The target is a type II toxin-antitoxin system HigB family toxin from bacteria.

Target sequence: MRVIAKKILRDFWESHADCEQQLKAWFQEANKAEWKNPNEIKQEYPSASILNGNRIVFNIKGNNYRLIVKINYDYQMIWIRFIGTHSEYDKINATEI

Starting antibody Fv, VH and VL: VH: QVQLVQSGAEVKKPGSSVKVSCKASGGNFSRLLLSWVRQAPGQGLEWMGWIIPYDDVTNYAQKFQGRVIITADESSNTAYMELNSLKSEDTAVYYCAKDAAKDYLTADGGDFGGFDIWGQGTMVTVSS VL: DIVLTQTPLSLPVSLGDQASISCRSSQSLLTSEGITLLHWYLQKPGQSPKLLIYKVSNRASGVPDRFSGSGSGTDFTLKISRVEAEDLGVYFCSQLGKGFRTTFGAGTKLELK

This is the structural model for those sequences.
């Protein structure tokens, strides 16, 4: 699927080096994937949370970081909506971001 | 308001390449979705591909995959379309066009509104 | 890719006539999110195309209310209630859908009898 955009993840891991390898691995997998529905994602990422509005929350480096994406399965596109620490995630509304 | 200004007309030989520029003014260039659309004389419109200049995200029409390269230069707010291995059937007016959404990093499906701003077109003539 | 079929390809009219142009897609354009990215453009001679109608039925800025769009699924229609001289030209439908790719219909030439 097309990820909009890798640069958002790269900018984050350049200041949070401990998540770099897991974010790169996530990007490589998402870029190759042809996910048709949220259940296919949940099979690959069992700890992911499925939210309203076609949003998925991924856990990165255990519970240290949250990655929120919006997905359009018809367009095969993924928008990066948020990448941050667990405490930063607690301050936002994941269904509205 | 976004405006799109394209490079001038070109005459090319078969087998060569052409690179057409599209300079955007106004808006946030890196976050636009810019498409290239061509029109052969007396013919309809043919979509070639798009770019989001932020991290150079592209998508190409299958017909042009492997022959077209769409790029962007954020320092000059300019997108480019390069078409390789030119044939006489590539003779056309080449347009750049912007989708109506102002920011494609935050866009939802409801924000996509068709091509609301078009460049003036660039005539490319391929002749032997 | 999704094929858009426009009918008629040529539509001769007198000024003041009603006009109706059909666009039929090879697949449903309704997404799982309930949106349909079907658009209409007018290209006047020697000009770039101009957006008329977006997302089936929404008029673009500055477009007169004599233009209306309708339809769903695979069948879409552009109507002009009273044709004026400035409405002459070629009308294209377009879609943005599967794989985030655009296709166009072949065009309908609106011309005087």
């Amino acid at each position: 699927m097309r990820v909009i955009a890798k640069k958002i993840l790269r900018d984050f891991w350049e200041s949070h080096a401990d998540c770099e390898q897991q974010l790169k691995a996530w990007f490589q997998e998402a870029n190759k994937a042809e996910w048709k529905n949220p259940n296919e994602i949940k099979q690959e990422y069992p700890s992911a949370s499925i939210l309203n509005g076609n949003r998925i929350v991924f856990n990165i480096k255990g519970n240290n970081y949250r990655l929120i994406v919006k997905i359009n399965y018809d367009y095969q596109m993924i928008w990066i909506r948020f990448i941050g620490t667990h405490s930063e995630y607690d301050k936002i509304n994941a269904t509205e971001i | 308001q976004v405006q799109l200004v394209q490079s001038g007309a070109e005459v090319k030989k078969p087998g060569s390449s052409v690179k057409v520029s599209c300079k955007a003014s106004g808006g946030n260039f890196s976050r636009l979705l810019l498409s290239w659309v061509r029109q052969a004389p007396g013919q309809g419109l043919e979509w070639m591909g798009w770019i989001i200049p932020y991290d150079d995200v592209t998508n190409y029409a299958q017909k042009f995959q492997g022959r077209v390269i769409i790029t962007a230069d954020e320092s000059s707010n300019t997108a480019y379309m390069e078409l390789n291995s030119l044939k006489s059937e590539d003779t056309a007016v080449y347009y750049c066009a912007k989708d109506a959404a102002k920011d494609y990093l935050t866009a939802d499906g409801g924000d996509f509104g068709g091509f609301d701003i078009w460049g003036q077109g660039t005539m490319v003539t391929v002749s032997s | 890719d999704i094929v858009l079929t426009q009918t008629p390809l040529s539509l001769p009219v007198s000024l003041g006539d009603q006009a109706s142009i059909s666009c039929r897609s090879s697949q449903s354009l309704l997404t799982s999110e309930g949106i349909t990215l079907l658009h209409w453009y007018l290209q006047k001679p020697g000009q770039s195309p101009k957006l008329l109608i977006y997302k089936v039925s929404n008029r673009a800025s500055g477009v007169p209310d004599r233009f209306s769009g309708s339809g769903s699924g695979t069948d879409f229609t552009l109507k002009i209630s009273r044709v004026e001289a400035e409405d002459l030209g070629v009308y294209f439908c377009s879609q943005l859908g599967k794989g985030f790719r655009t296709t166009f219909g072949a065009g309908t030439k609106l011309e005087l009898k």

Everything below about structure or binding is computed by a structural model; it is plausible, but nobody has confirmed it at the bench. Residues are numbered sequentially along each chain as shown.

The first mutant combines VH Y54S with VL I35F. In the starting design, Tyr54 sits in CDR-H2 and lies against the target's Ala5, Lys7 and Ile8, while VL Ile35, in CDR-L1, makes only slight contact with the target's Tyr75. The modeled complex suggests that the pair, versus the incumbent, loosens binding to the target, so the starting design stays. Ser54 has no lasting contact with the target. Phe35 does settle against Tyr75, but VL Thr31 and Leu37 lose their packing nearby. A likely reason is that serine is too small to replace the tyrosine ring, though the two swaps aren't separated here.

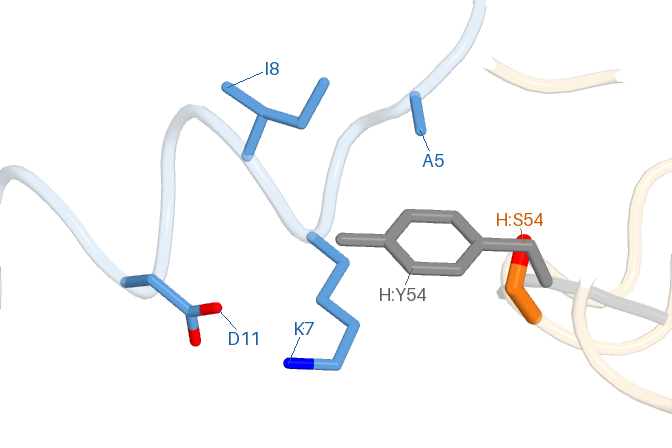
Close-up of VH Y54S near Ala5, Lys7, Ile8 and Asp11 of the target, with the old side chain in gray, the new one in orange and the target's residues in blue. The close-ups each come from a single predicted structure, whose polar contacts are dashed; the text goes by what most predictions agree on, which may be fewer bonds.

Next, still on the starting design, come VH D55E and VL F100V. Asp55, also in CDR-H2, hydrogen-bonds to the backbone of the target's Lys6 and Lys7, packs against Lys7 and forms a salt bridge with Arg10. VL Phe100, in CDR-L3, packs on the target's Tyr75 and Met77. If we introduce both, what the model leads us to expect is much looser binding, and the incumbent holds. Glu55 keeps every one of those polar contacts, and Val100 still reaches Tyr75 and Met77. The clearest loss is a hydrogen bond from the backbone of VH Ala107 to the target's Arg81. Valine offers less surface than phenylalanine, which may matter, but the contacts don't really explain so large a drop.

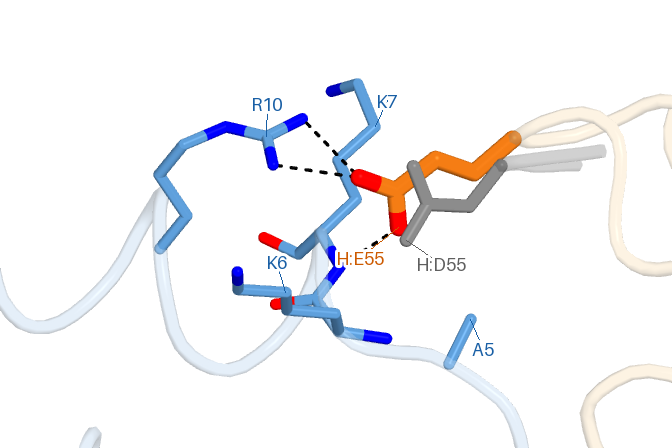
Close-up of VH D55E near Ala5, Lys6, Lys7 and Arg10 of the target.

The next mutant is all VL: E33H in CDR-L1 and G99E in CDR-L3. Glu33 hydrogen-bonds to the target's Asn54, while Gly99 brushes Arg2, Asp74 and Tyr75. The likely effect of this pair is that predicted binding gets weaker, so nothing carries forward. His33 keeps the bond to Asn54 and adds packing on Asn54 and Asn72; Glu99 touches the same neighbors as lightly as glycine did. VL Thr31 loses its packing on Tyr75. One possible reason is that Glu99 puts a negative charge close to the target's Asp74, but the contacts alone don't settle it.

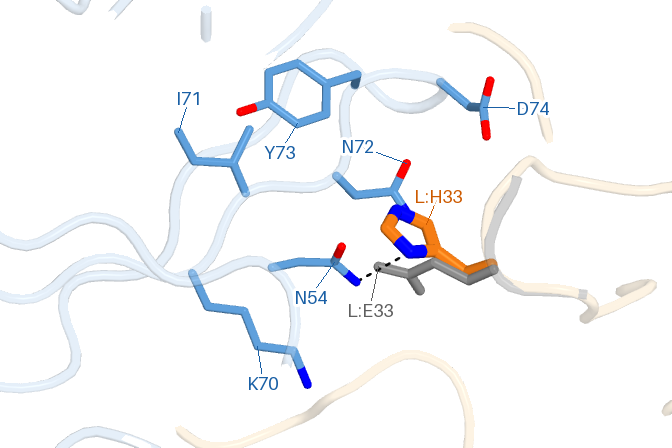
Close-up of VL E33H near Asn54, Lys70, Ile71, Asn72, Tyr73 and Asp74 of the target.

Back to VH for Y54F plus L105Y. Tyr54 still has its contacts with Ala5, Lys7 and Ile8, and Leu105, in CDR-H3, lightly touches the target's Ile4, Trp79 and Arg81. Y54F with L105Y, applied to this binder, is predicted to yield a much looser binder of the target, and the incumbent stays put. Phe54 keeps only Ala5. Tyr105 gains packing on Ile8 and a backbone hydrogen bond to Arg81, yet VL Thr31 and Leu37 lose contacts across the interface. Phe54 lacks tyrosine's hydroxyl, which may suit the polar surroundings of Lys7 less well, but the larger residue at 105 could be equally to blame.

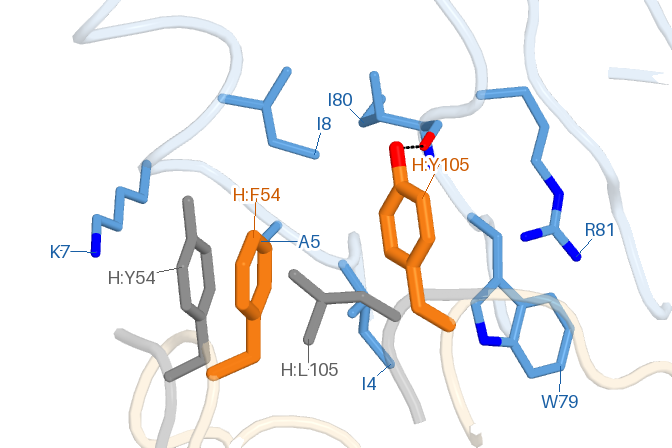
Close-up of VH Y54F and L105Y near Ile4, Ala5, Lys7, Ile8, Trp79, Ile80 and Arg81 of the target.

Now VH D108N together with VL E33Q. Asp108, in CDR-H3, packs on the target's Lys70 and forms salt bridges with Lys70 and Arg81; Glu33 has its hydrogen bond to Asn54. In this model, the double swap appears to leave the binder worse at binding the target, so it is dropped. Asn108 still hydrogen-bonds to and packs on Lys70, but both salt bridges are gone. Gln33 keeps only glancing contacts. The plain inference is that a neutral side chain gives up charge pairing with two basic residues, with the loss at VL 33 as a possible contributor.

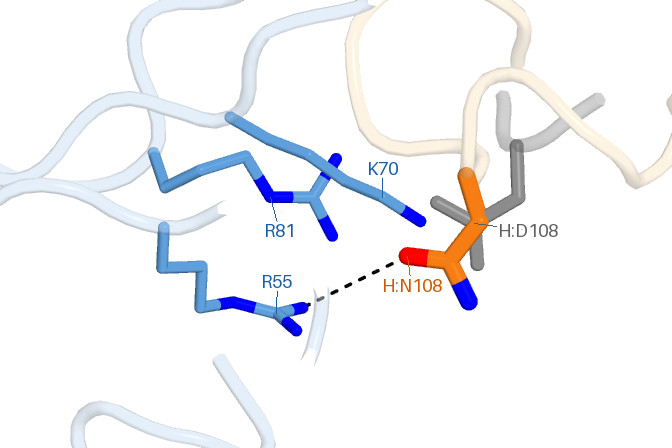
Close-up of VH D108N near Arg55, Lys70 and Arg81 of the target.

VH D55W with VL G99V returns to two familiar positions. Asp55 is the CDR-H2 acid bonded to the backbone of Lys6 and Lys7 and paired with Arg10, and Gly99 is the CDR-L3 glycine near Arg2, Asp74 and Tyr75. The binder is changed by both swaps, and what follows for predicted binding is severe impairment; the incumbent remains. The model can't place this mutant reliably against the target, so there are no new contacts worth reading. Tryptophan has no charge to offer Arg10, which is a reasonable suspicion, but Val99 can't be cleared.

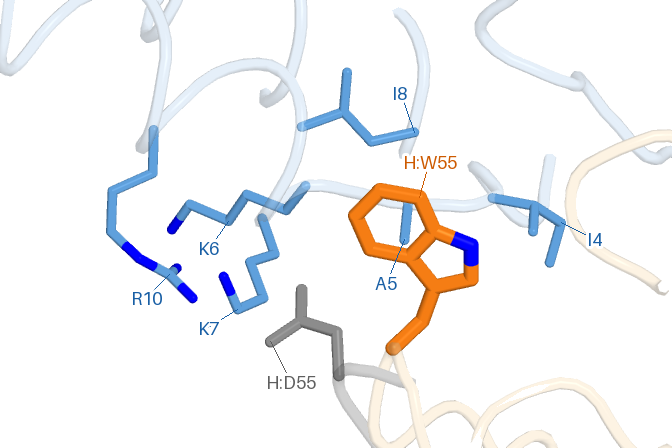
Close-up of VH D55W, laid onto the earlier design's pose, near Ile4, Ala5, Lys6, Lys7, Ile8 and Arg10 of the target.

Next up are two tryptophans, VH D108W and VL F100W. Asp108 has its salt bridges with Lys70 and Arg81, and Phe100 packs on Tyr75 and Met77. The modeled complex suggests that this pair, versus the incumbent, loosens binding to the target by a wide margin, so the starting design is still the base. Trp108 spreads over Lys70, Ile71, Asn72 and Trp79, and Trp100 adds Trp79 to its old partners. Meanwhile VH Phe112 loses its packing on Trp79, and Ala107's backbone bond moves from Arg81 to Trp79. More aromatic contact apparently doesn't make up for the lost acid and the rearranged loop.

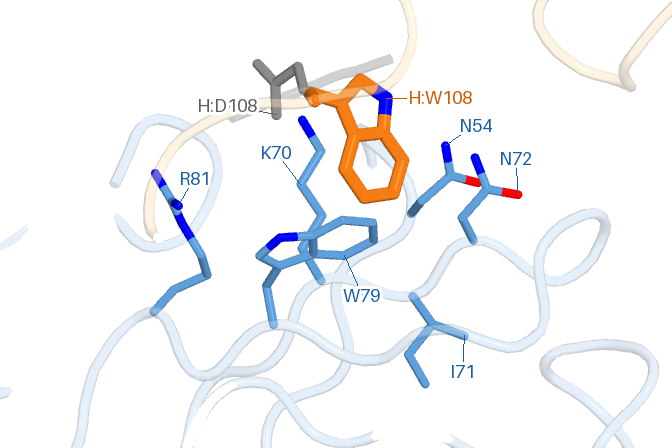
Close-up of VH D108W near Asn54, Lys70, Ile71, Asn72, Trp79 and Arg81 of the target.

VH Y104F and T106I both fall in CDR-H3. In the incumbent, each old residue contributes a hydrogen bond from its own backbone: Tyr104 to the target's Trp79, Thr106 to Arg81. If we introduce both, what we should see, according to the model, is tighter binding, and this mutant becomes the new incumbent. Phe104 keeps the backbone bond and now packs on Met77 and Trp79. Ile106 only grazes Arg81, and VH Val57 picks up packing on Arg2. The likely gain is a nonpolar ring against a nonpolar, aromatic patch, although T106I hasn't been tested apart from it.

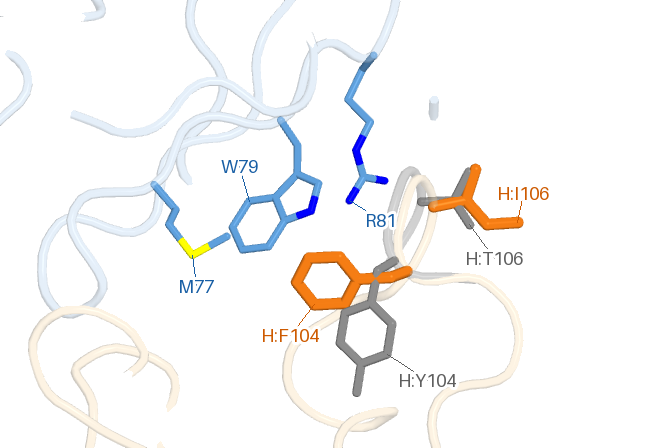
Close-up of VH Y104F and T106I near Met77, Trp79 and Arg81 of the target.

On that new base, the next mutant carries VH Y54N and VL G97N. Tyr54 packs on Ala5, Lys7 and Ile8 as before, and Gly97, in CDR-L3, has slight contact with Tyr75. The likely effect of the two is that predicted binding gets far weaker, and the incumbent is kept. Asn54 just grazes Ala5, while Asn97 gives only light contact with Asp74 and Tyr75. As with serine, asparagine is probably too small to cover what the tyrosine ring covers.

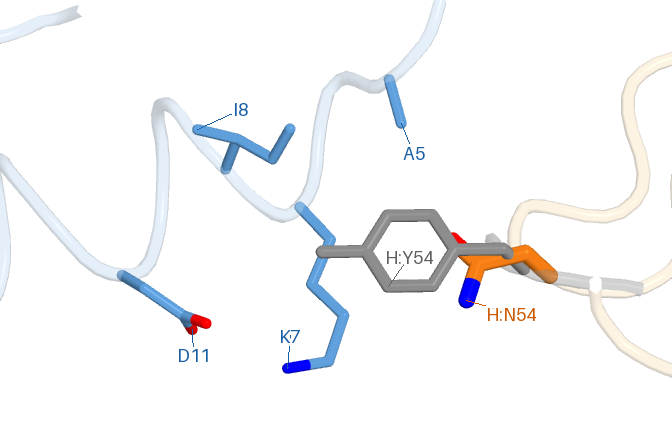
Close-up of VH Y54N near Ala5, Lys7, Ile8 and Asp11 of the target.

VH T58K pairs with VL G97D. Thr58, in CDR-H2, gives a backbone hydrogen bond to the target's Arg2; Gly97 still only skims Tyr75. T58K with G97D, applied to this binder, is predicted to yield a looser binder of the target, so it isn't kept. Lys58 retains the backbone bond, and Asp97 touches Tyr75 no more than glycine did. VL Glu33 gains a bond to Asn72, but Phe100 loses Met77. Lysine near Arg2 puts like charges in the same area, and Asp97 does the same near Asp74; either could plausibly hurt.

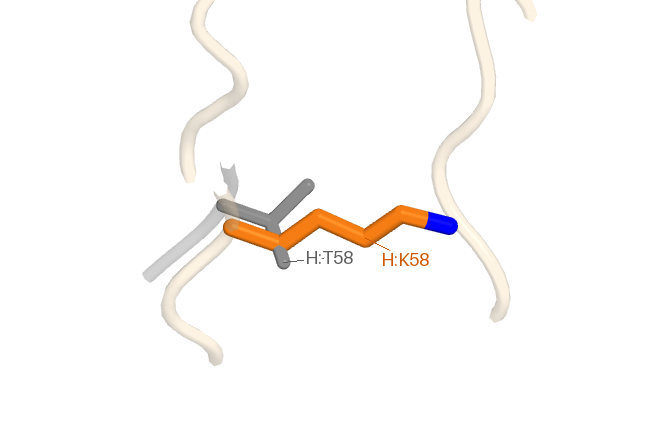
Close-up of VH T58K, with no target residue close enough to be drawn.

Then VH D108T and F112M, both in CDR-H3. In the current incumbent Asp108 forms a salt bridge with Lys70, and Phe112 packs on Trp79. In this model, the pair appears to leave the binder about as good at binding the target as before, so the incumbent stays. Thr108 packs on Lys70 and Trp79 and Met112 loses steady contact, but VL Phe100 picks up Trp79, and Ala107's backbone bond shifts from Arg81 to Trp79. New packing may offset the missing charge and ring, so neither old residue looks indispensable here.

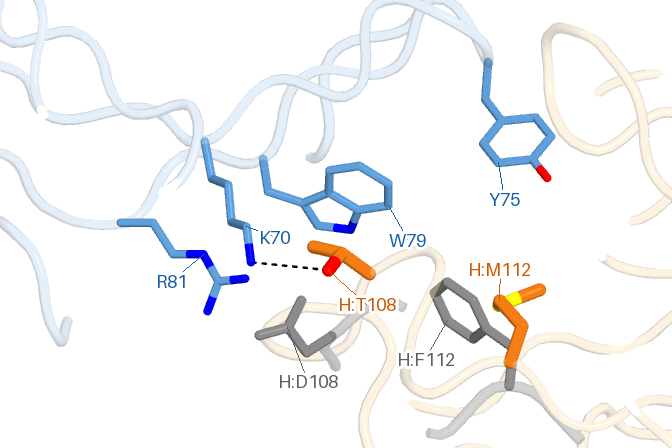
Close-up of VH D108T and F112M near Lys70, Tyr75, Trp79 and Arg81 of the target.

VH V57D in CDR-H2 comes with VL K98V in CDR-L3. Val57 packs on the target's Arg2, and Lys98 lightly touches Asp74. The binder is changed by both swaps, and what follows for predicted binding is enhancement; this mutant goes forward as the incumbent. Asp57 forms a salt bridge with Arg2, Val98 packs on Gln76, and VH Phe104 adds Ile4. Asp55 shifts, keeping a bond to the backbone of Lys6 but losing the one to Lys7 and the Arg10 salt bridge. An acid facing an arginine is the simplest explanation, with K98V's share unknown.

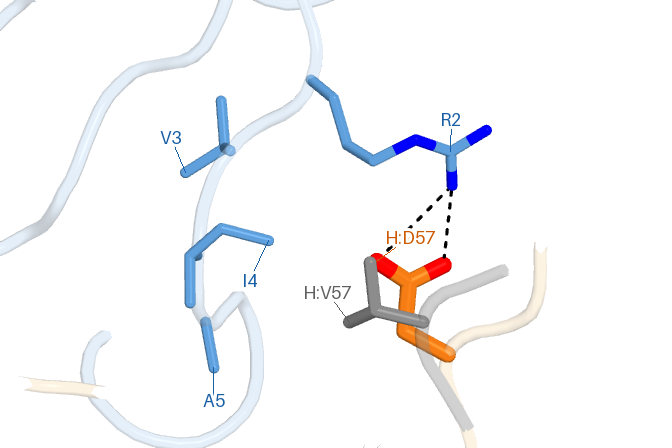
Close-up of VH V57D near Arg2, Val3, Ile4 and Ala5 of the target.

Two neighbors in CDR-L3 change next: VL L96K and G97W. Both old residues make only slight contact with Tyr75. The modeled complex suggests that this pair, versus the incumbent, tightens binding to the target, so it is carried forward. Trp97 packs on Asp74 and Tyr75, Lys96 stays as marginal as leucine was, and VH Phe112 now reaches Tyr75 too. The large aromatic side chain against Tyr75 is the likely contributor, though L96K can't be ruled out.

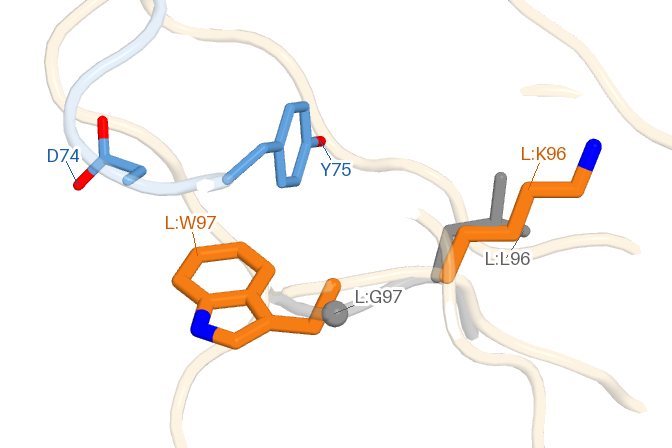
Close-up of VL G97W and L96K near Asp74 and Tyr75 of the target.

With that incumbent, VH D55Q is tried alongside VL L37V. Asp55 hydrogen-bonds to the backbone of Lys6 and packs on Lys7; Leu37, in CDR-L1, packs on Tyr75. If we introduce both, what the model predicts is looser binding, and the incumbent holds. Gln55 keeps the Lys6 backbone bond but trades Lys7 for Ala5, and Val37 barely reaches Tyr75. Losing a negative charge in a lysine-rich stretch fits the result, as does the smaller side chain at VL 37.

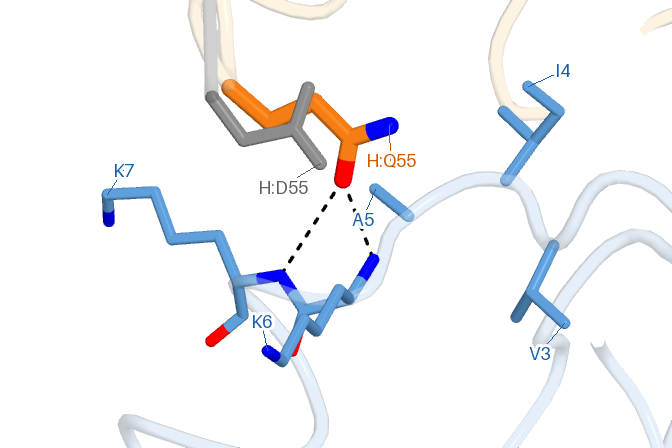
Close-up of VH D55Q near Val3, Ile4, Ala5, Lys6 and Lys7 of the target.

D55Q appears again, this time with VH N59D. Asp55 has the same contacts as before, and Asn59, in CDR-H2, hydrogen-bonds to and packs on Arg2. The likely effect of this pair is that predicted binding gets weaker, and the incumbent is unchanged. Gln55 keeps Lys7 but loses the bond to Lys6. Asp59 forms a salt bridge with Arg2, yet Phe112 lets go of Tyr75. Since Asp57 already pairs with Arg2, a second acid may add little.

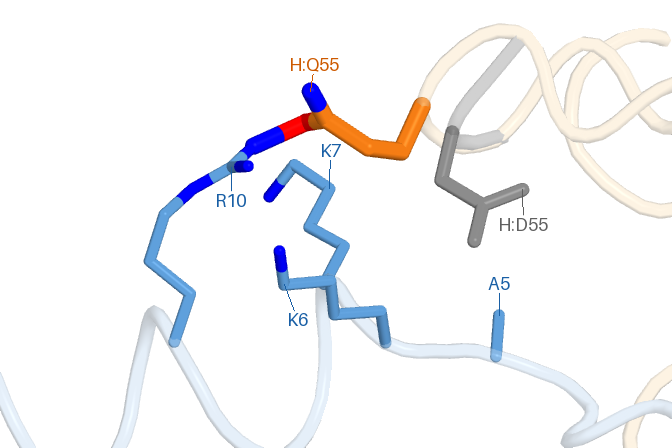
Close-up of VH D55Q near Ala5, Lys6, Lys7 and Arg10 of the target.

So the overall best is the mutant carrying VH V57D, Y104F and T106I with VL L96K, G97W and K98V, and it is predicted to bind far better than the starting design.

Final VH and VL: VH: QVQLVQSGAEVKKPGSSVKVSCKASGGNFSRLLLSWVRQAPGQGLEWMGWIIPYDDDTNYAQKFQGRVIITADESSNTAYMELNSLKSEDTAVYYCAKDAAKDFLIADGGDFGGFDIWGQGTMVTVSS VL: DIVLTQTPLSLPVSLGDQASISCRSSQSLLTSEGITLLHWYLQKPGQSPKLLIYKVSNRASGVPDRFSGSGSGTDFTLKISRVEAEDLGVYFCSQKWVGFRTTFGAGTKLELK

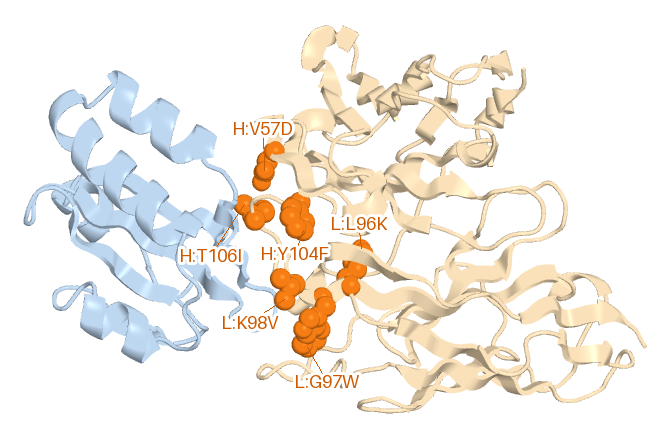
The whole final complex, with the target in pale blue, the binder in pale orange and the side chains that differ from the start as orange spheres.

What does this target want from a binder? The predictions favor acids in CDR-H2 facing its basic stretch. Keep Asp at VH 55, since Glu, Trp and Gln all came out worse, albeit always with a partner swap. Asp at VH 57 looks useful opposite Arg2, while Asn59 is best left alone. VH 54 wants the full tyrosine: Ser, Asn and even Phe all fared worse in their pairs. In CDR-H3, Phe104 suits the patch formed by Ile4, Met77 and Trp79. Asp108 pairs well with Lys70, and Asn or Trp there did worse in company, but Thr alongside F112M broke even, so treat it as a preference.

On VL, the predictions favor aromatics around Tyr75: Trp at 97, where Asn and Asp didn't help, and Phe at 100, where both Val and Trp sat in much weaker mutants. Leu37 and Glu33 look worth keeping, as does Gly99. Avoid shrinking Tyr54, neutralizing Asp55, or adding a lysine at VH 58 near Arg2. And don't judge a swap by contact alone: several mutants gained packing and were still predicted to bind worse.